# Side-chain substitutions in a minibinder against an EF-hand protein

The target was an EF-hand domain-containing protein from Hyphomicrobiales.

Target sequence: MARRPASAALLALATGLGLASTASAHPHVFVTARAEILYAPDGTVRALKHIWSFDEAYSAYITQGLDKNGDGKLTPDELAELAKVNVESLPDVGFFTTVKANGKPQEFGTPTGAGLVFDNRILTLTYTLPLKTPAHASRSFGIEIGDPTYFVAFDIVDAPDAVITRDAPKGCIVRVARPPKLDPVIQQKLAQEDITATPDTSGLQVTTRALVACP

Starting binder: MRKELREISKRFRKAQREFFKELKSSRGRKGNRGIAAAFRNFAAKIRQFLELVAKNPPAENDDDEKLKKFFIRFFRFFLKMLERVAKRLQ

Predicted structure:
């Protein structure tokens, strides 16, 4: 089975089928998220580390569009500057993040450690997002990542280590809650609306949540 | 309100496609001015979208009003990012 030729043939078939069915079936920006929940020695949550991987199509467009030399590469300085620019703008959208400690919403401080890595055709943005005040979360600590406009489609990686704790009290368990099952027709429309309109998501959970519960 | 936000979303997606086409066609040393112009052109369209959303009266229901407010916040965020990149490419 010819994987590289099959991959090219699959892209050609998908393009042909997609063009016949819709104007575009791919969201403009799709982000696969990982998170690390950072605890202080006193058992409070002090920060989150965000790890956002952009889809291959977006990653390719950005690296190609910012390639000053035409060699298909961004310099380390360009990647660092792009990371800084992105993270400095994120307060306006609340970092696409909501957190609750024991059900109580928390505020964020100034992000640190912004970095952007281009590896295996994927751009990955990392940064540390401190809580404004470290929070006691003895019952629970919840994270929700999402963009209500759906201009950026976030999803937490489907893996057991997608959301982890660092330095947490012993016995903490992390659970990821995904959106409920949608009508298949609605699911197909949401997957195809990245270029036409903001989907009607009122009353639907379209974000992924993670919850930490500690003994 | 949803219909108006849907129309603006369609315009944003079209502008985004045009932006990526301009980036792809701009290469080499002579392309740096074209790259900066692509960012500025997109920023100008985002500014228009921000003005269009912001002049709408408050929505009748809370969910629509929250969404409208997030559109405004998103366009402000995106505009700042585009303008900062364009400035660094000058």
């Amino acid at each position: 089975m010819a994987r590289r030729p099959a991959s090219a043939a699959l892209l050609a078939l998908a393009t042909g089928l997609g063009l016949a069915s819709t104007a575009s079936a791919h969201p403009h920006v799709f982000v696969t998220a990982r998170a690390e929940i950072l605890y202080a020695p006193d058992g409070t949550v002090r920060a989150l580390k965000h790890i956002w991987s952009f889809d291959e199509a977006y990653s390719a467009y950005i690296t190609q569009g910012l390639d000053k030399n035409g060699d298909g590469k961004l310099t380390p300085d360009e990647l660092a500057e792009l990371a800084k620019v992105n993270v400095e703008s994120l307060p306006d959208v609340g970092f696409f993040t909501t957190v609750k400690a024991n059900g109580k919403p928390q505020e964020f401080g100034t992000p640190t450690g912004a970095g952007l890595v281009f590896d295996n055709r994927i751009l990955t943005l990392t940064y540390t997002l401190p809580l404004k005040t470290p929070a006691h979360a003895s019952r629970s600590f919840g994270i929700e990542i999402g963009d209500p406009t759906y201009f950026v489609a976030f999803d937490i990686v489907d893996a057991p280590d997608a959301v982890i704790t660092r330095d947490a009290p012993k016995g903490c368990i992390v659970r990821v809650a995904r959106p409920p099952k949608l009508d298949p027709v609605i699911q197909q429309k949401l997957a195809q609306e990245d270029i036409t309109a903001t989907p009607d998501t009122s009353g639907l959970q379209v974000t992924t949540r993670a919850l930490v519960a500690c003994p | 309100m949803r219909k108006e936000l849907r129309e603006i979303s369609k315009r944003f997606r079209k502008a985004q496609r045009e932006f990526f086409k301009e980036l792809k066609s701009s290469r080499g040393r002579k392309g740096n001015r074209g790259i900066a112009a692509a960012f500025r052109n997109f920023a100008a369209k985002i500014r228009q979208f921000l003005e269009l959303v912001a002049k709408n009266p408050p929505a009748e229901n809370d969910d629509d009003e929250k969404l409208k407010k997030f559109f405004i916040r998103f366009f402000r965020f995106f505009l700042k990012m585009l303008e900062r990149v364009a400035k660094r490419l000058q």

All structures and effects described here are predictions from a structural model, plausible but untested by experiment.

1. The first mutant carried G31S, in a binder loop that made no steady contact with the target. The bottom line was much poorer predicted binding, and the starting design was retained. The mutant could not be placed reliably on the target, so no contacts explain the result. Glycine may have allowed a loop conformation that serine disfavors.

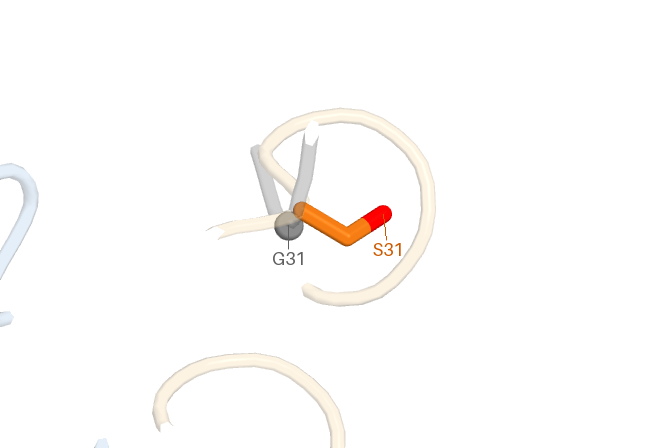
G31S laid onto the earlier design's pose, with the old side chain in gray and the new in orange; target residues, blue in close-ups, are too distant to appear here. Dashes in these pictures mark polar contacts in a single prediction; a bond that most other predictions lack is treated as absent in the text.

2. This mutant combined R13N, Q16H, F39T and R73G. Binder R13 had touched target H28, F151, D194 and I195, Q16 had hydrogen-bonded to target H28, F39 had rested on target L66, and R73 had bonded to the backbone of target D92. The predicted effect on binding was positive, and all four substitutions were carried forward. In a shifted pose, N13 and H16 both hydrogen-bonded to target H28, T39 bonded to target Y61, and G73 only grazed the surface. Compact polar groups may suit these polar rings, although no substitution could be credited alone.

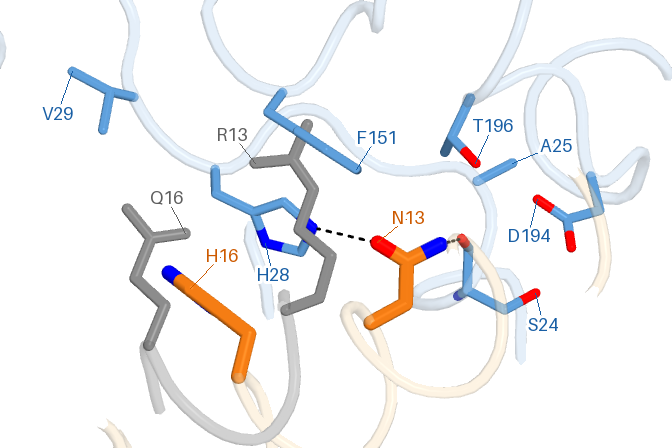
R13N and Q16H, with target residues including A25, H28, F151 and D194.

3. L5I, F12I and F70Y came next. Binder L5 had made no lasting contact, F12 had lain against target H28 and F151, and F70 against target V93, F96, P148 and T149. Modelled binding deteriorated sharply versus the best design so far, and the set was dropped. Y70 gained a hydrogen bond to target D147, but I12 lost touch with the target and the binder moved. Removing the ring at position 12 was a plausible cause, though this mutant could not establish it.

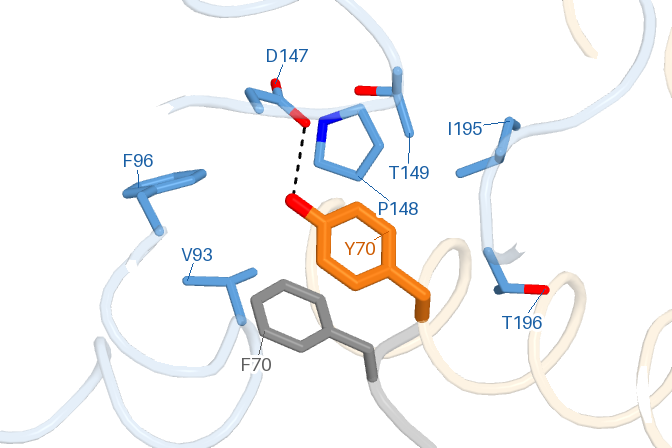
F70Y, with target residues including V93, F96, D147, P148 and T149.

4. K10R, F71L and F74Y were made together. Binder K10 had brushed target D194, F71 had touched target T149 and F151, and F74 had touched target V93 and F151. The net result was far poorer predicted binding, and none was kept. R10 formed a salt bridge with target D194, L71 met target I195, and Y74 hydrogen-bonded to target D147. The pose changed, however, and binder F70 left target V93 and F96. The new polar bonds apparently did not repay the disturbed hydrophobic packing.

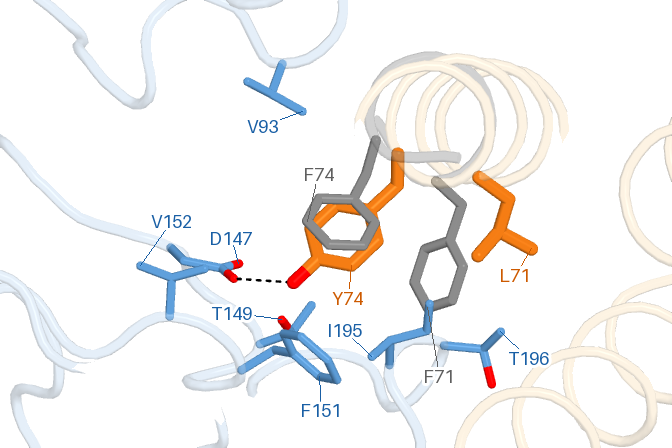
F74Y and F71L, with target residues including V93, D147, F151 and I195.

5. L5M altered a residue in the binder's first helix that had no consistent target partner. Its computed effect on binding was negative, so leucine stayed. Methionine found no partner either, while binder L67 and F75 lost their contacts with target P148 and F151, respectively. The cause was presumably indirect, perhaps a change in how the helices fitted together.

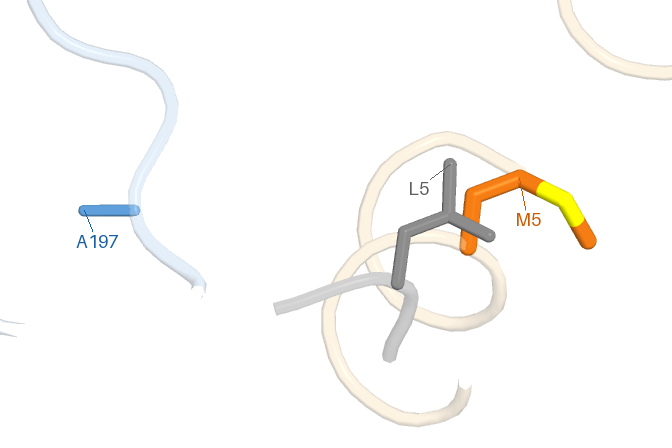
L5M, with target A197.

6. This mutant joined L5F, F20A, L23F and L89A. Binder L5 and F20 had no steady target contacts, whereas L23 had touched target Y61 and L89 target Q64. Predicted binding fell far below that of the best design so far, and the mutant was discarded. No dependable arrangement of the complex emerged. Resizing several hydrophobic residues may have upset the helical bundle, but the blame could not be assigned.

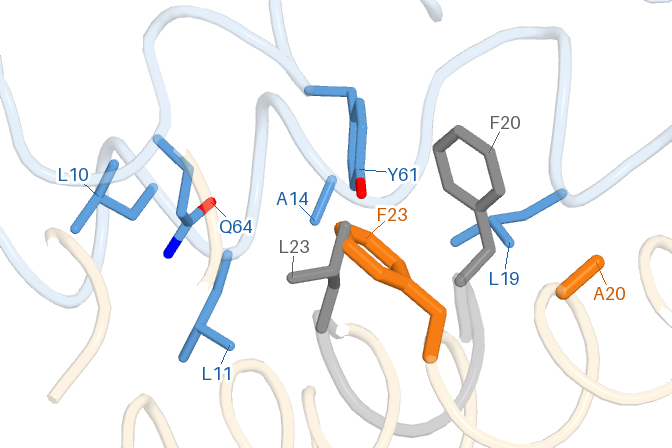
L23F and F20A, with target residues including L19, Y61 and Q64.

7. F12I was tried alone, replacing the first-helix ring that had rested on target H28 and F151. The bottom line was much poorer expected binding, and F12 remained. Isoleucine held neither contact, the pose shifted, and binder F77 came away from target V93. This substitution was thus sufficient for a loss like that of mutant 3, probably because a short, branched side chain lacks the reach and flat face of phenylalanine.

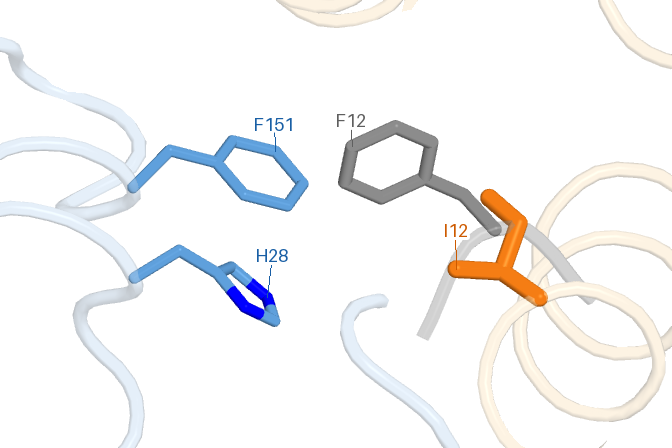
F12I, with target H28 and F151.

8. L23M, N32T and L89N drew on all three binder helices. L23 had contacted target Y61, while N32 had hydrogen-bonded to target Q64 and L89 had leaned against it. The predicted effect on binding was strongly negative, and all three were set aside. The binder's position became too uncertain for contacts to be read. Disturbing several partners of one target patch may have been responsible.

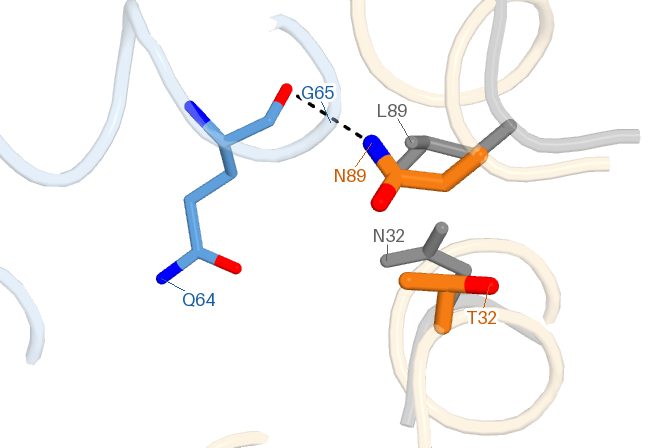
L89N and N32T, with target Q64 and G65.

9. M81A shortened a third-helix side chain that had touched target I62, V85 and N86. Computed binding held roughly steady versus the best design so far, which kept its methionine. Alanine made no steady contact, but binder R84 gained a hydrogen bond to target S89. Either that bond compensated, or the methionine's packing had contributed little.

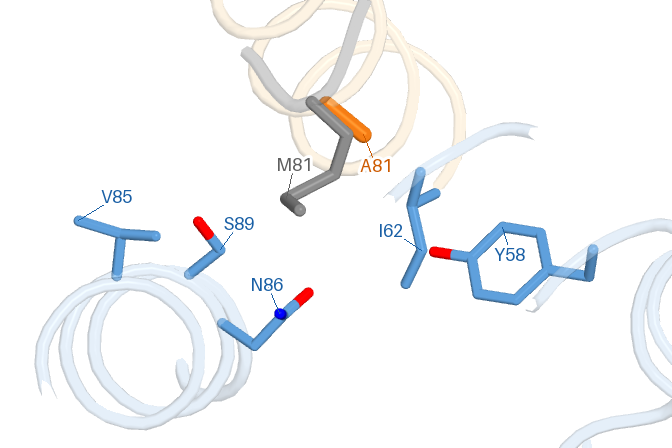
M81A, with target Y58, I62, V85, N86 and S89.

10. R88Y lay near the end of the binder's third helix, where arginine had hydrogen-bonded to the backbone of target I62 and Q64 and touched G65 and L66. The upshot was poorer predicted binding, and the substitution was rejected. Tyrosine retained only the contact with target L66. Its rigid ring probably could not present a hydrogen-bond donor to the backbone of this loop.

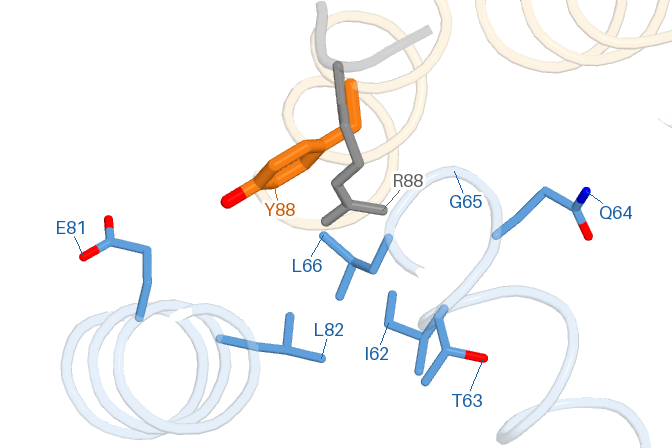
R88Y, with target residues including I62, Q64, G65 and L66.

11. F70Y was made by itself, at the third-helix position facing target V93, F96, P148 and T149. Its modelled effect on binding was positive, and it was carried forward. The ring kept all these partners except F96 and added a hydrogen bond to target D147, while binder H16 and F20 picked up target Y58. Tyrosine seemed to suit a hydrophobic patch with a carboxylate at its edge. In mutant 3, F12I had probably masked this benefit.

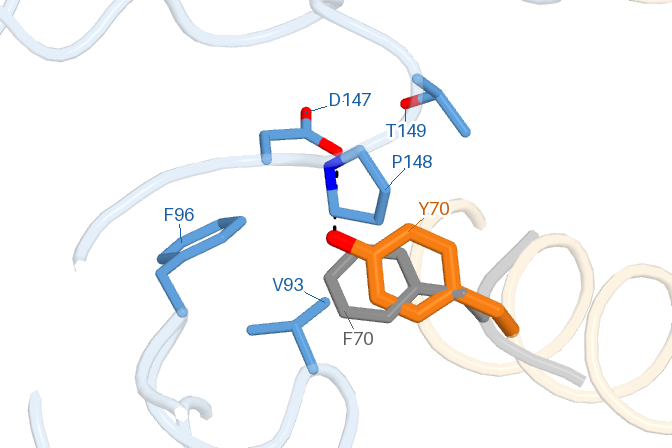
F70Y, with target V93, F96, D147, P148 and T149.

12. F74L replaced the ring one helical turn further on, which had nestled among target V93, F96, F151 and V152. Predicted binding deteriorated versus the best design so far, so F74 stayed. Leucine reached only V93 and F151, and the contacts of binder H16 and F20 with target Y58 disappeared. Although still hydrophobic, the smaller side chain probably filled this aromatic site less completely.

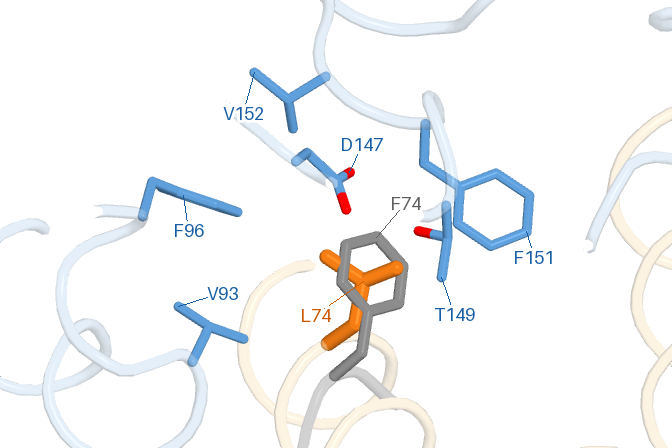
F74L, with target residues including V93, F96, F151 and V152.

13. This mutant carried S9D, F19M, Y70P and R76Y. Binder S9 had touched target F151, F19 had met target Y61, Y70 had bonded to target D147 amid its packing partners, and R76 had skimmed target D92. The bottom line was far poorer predicted binding, and nothing was retained. No trustworthy bound arrangement was found. Proline within a helix and a charge beside target F151 were both plausible causes, but neither was isolated.

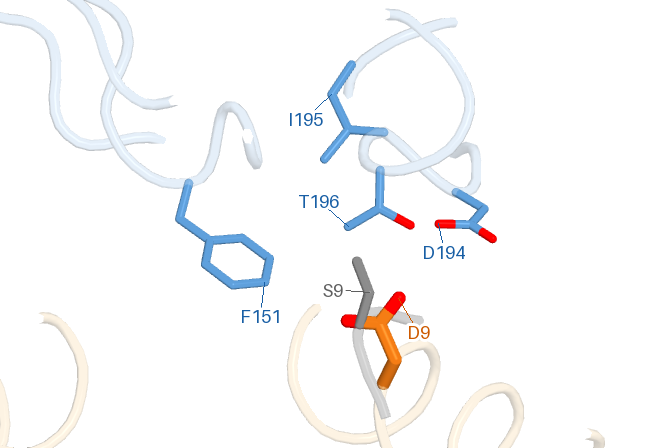
S9D laid onto the earlier design's pose, with target F151, D194, I195 and T196.

14. F20H changed a first-helix residue that by then lay against target H26 and Y58. The expected effect on binding was negative, and phenylalanine was kept. Histidine made no lasting contact, and the binder shifted, with its H16 leaving target Y58 for H28. The smaller, more polar ring may have been a poorer packing partner for Y58.

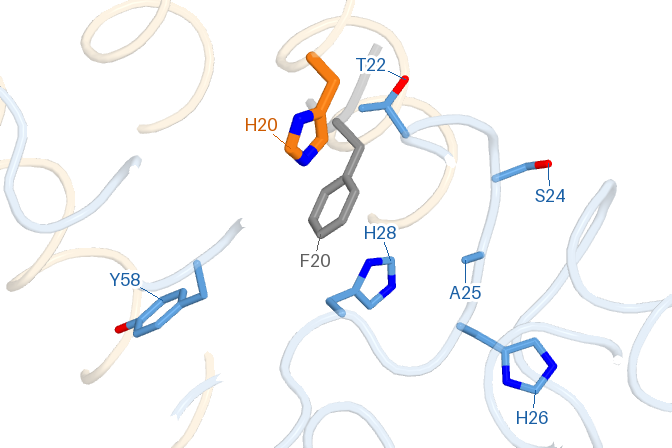
F20H, with target residues including A25, H26, H28 and Y58.

15. K80Y replaced a third-helix lysine that had formed a salt bridge with target D92. Computed binding deteriorated greatly versus the best design so far, and K80 remained. Tyrosine settled against target V85 in an altered pose. Its packing apparently could not replace the charge pairing, even with new contacts from binder K10 to target T196 and A197.

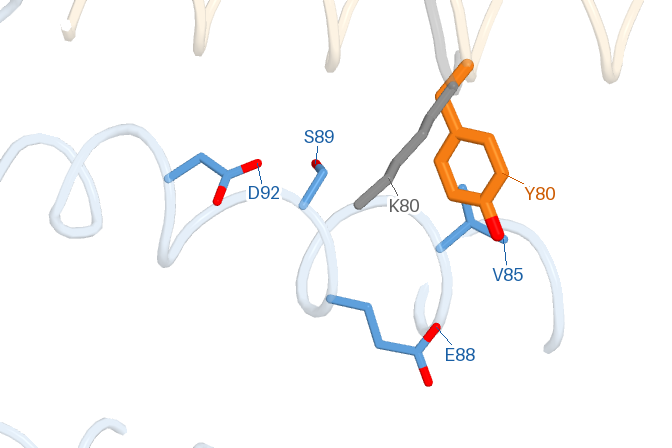
K80Y, with target V85, E88, S89 and D92.

16. L23F, R27Y and R88Q were combined. Binder L23 had touched target Y61, loop residue R27 had just reached target A57, and R88 had bonded to the backbone of target I62 and Q64. The net result was improved predicted binding, and all three were kept. As the pose shifted, F23 spread over target A60, Y61 and Q64, Y27 covered A60 and Q64, and Q88 preserved the backbone bonds that tyrosine had lost in mutant 10. Binder R2 also engaged target I195 and T196. Broader aromatic packing may have helped, but the individual contributions were not separated.

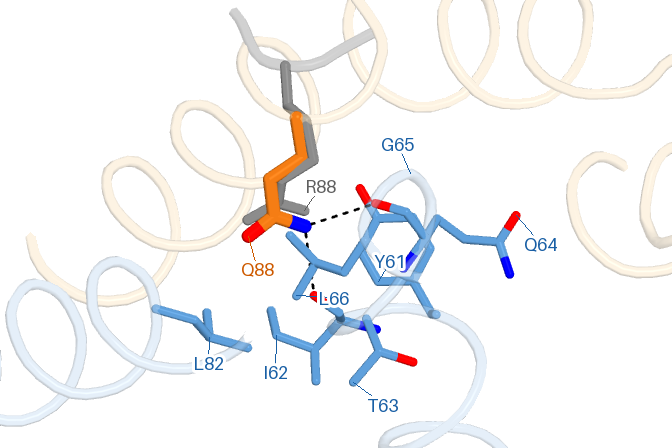
R88Q, with target residues including I62, Q64, G65 and L66.

Mutant 16 was the best design overall and was predicted to bind far better than the starting binder. It carried R13N, Q16H, L23F, R27Y, T39 in place of F39, F70Y, R73G and R88Q.

Final binder: MRKELREISKRFNKAHREFFKEFKSSYGRKGNRGIAAATRNFAAKIRQFLELVAKNPPAENDDDEKLKKYFIGFFRFFLKMLERVAKQLQ

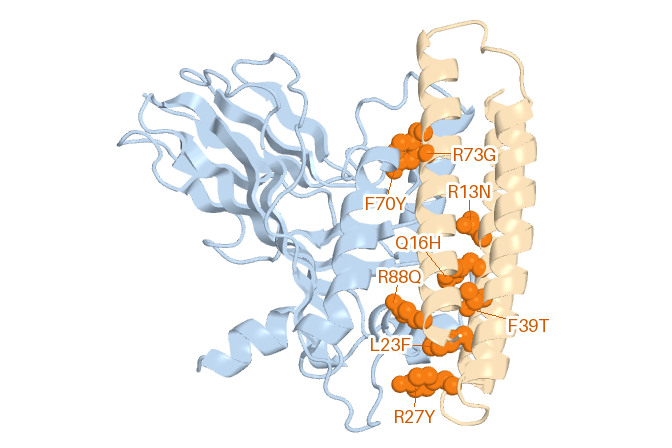
The whole final complex, with the target in pale blue, the binder in pale orange and the side chains that differ from the start as orange spheres.

The predictions favored aromatic side chains against the target's hydrophobic surface around V93, F96 and F151. Single substitutions supported phenylalanine at binder positions 12 and 74, and tyrosine at 70, where a hydroxyl could reach target D147. Binder F71 and F77 completed this cluster. Phenylalanine was also preferred to histidine at binder position 20, and binder F19, F23 and Y27 covered the patch formed by target A60, Y61 and Q64, although these three were never tested singly.

Around these rings, the predictions favored well-matched polar groups: a positive charge at binder position 80 opposite target D92, and a flexible donor such as glutamine or arginine at 88 for the backbone of target I62 and Q64. Binder N13 and H16 at target H28, and T39 at target Y61, were supported only as part of a group.

The predictions disfavored trading the rings at binder positions 12 and 74 for smaller aliphatic groups, and placing tyrosine at 80 or 88. They also favored leaving binder G31 and L5 in place, even though neither steadily touched the target.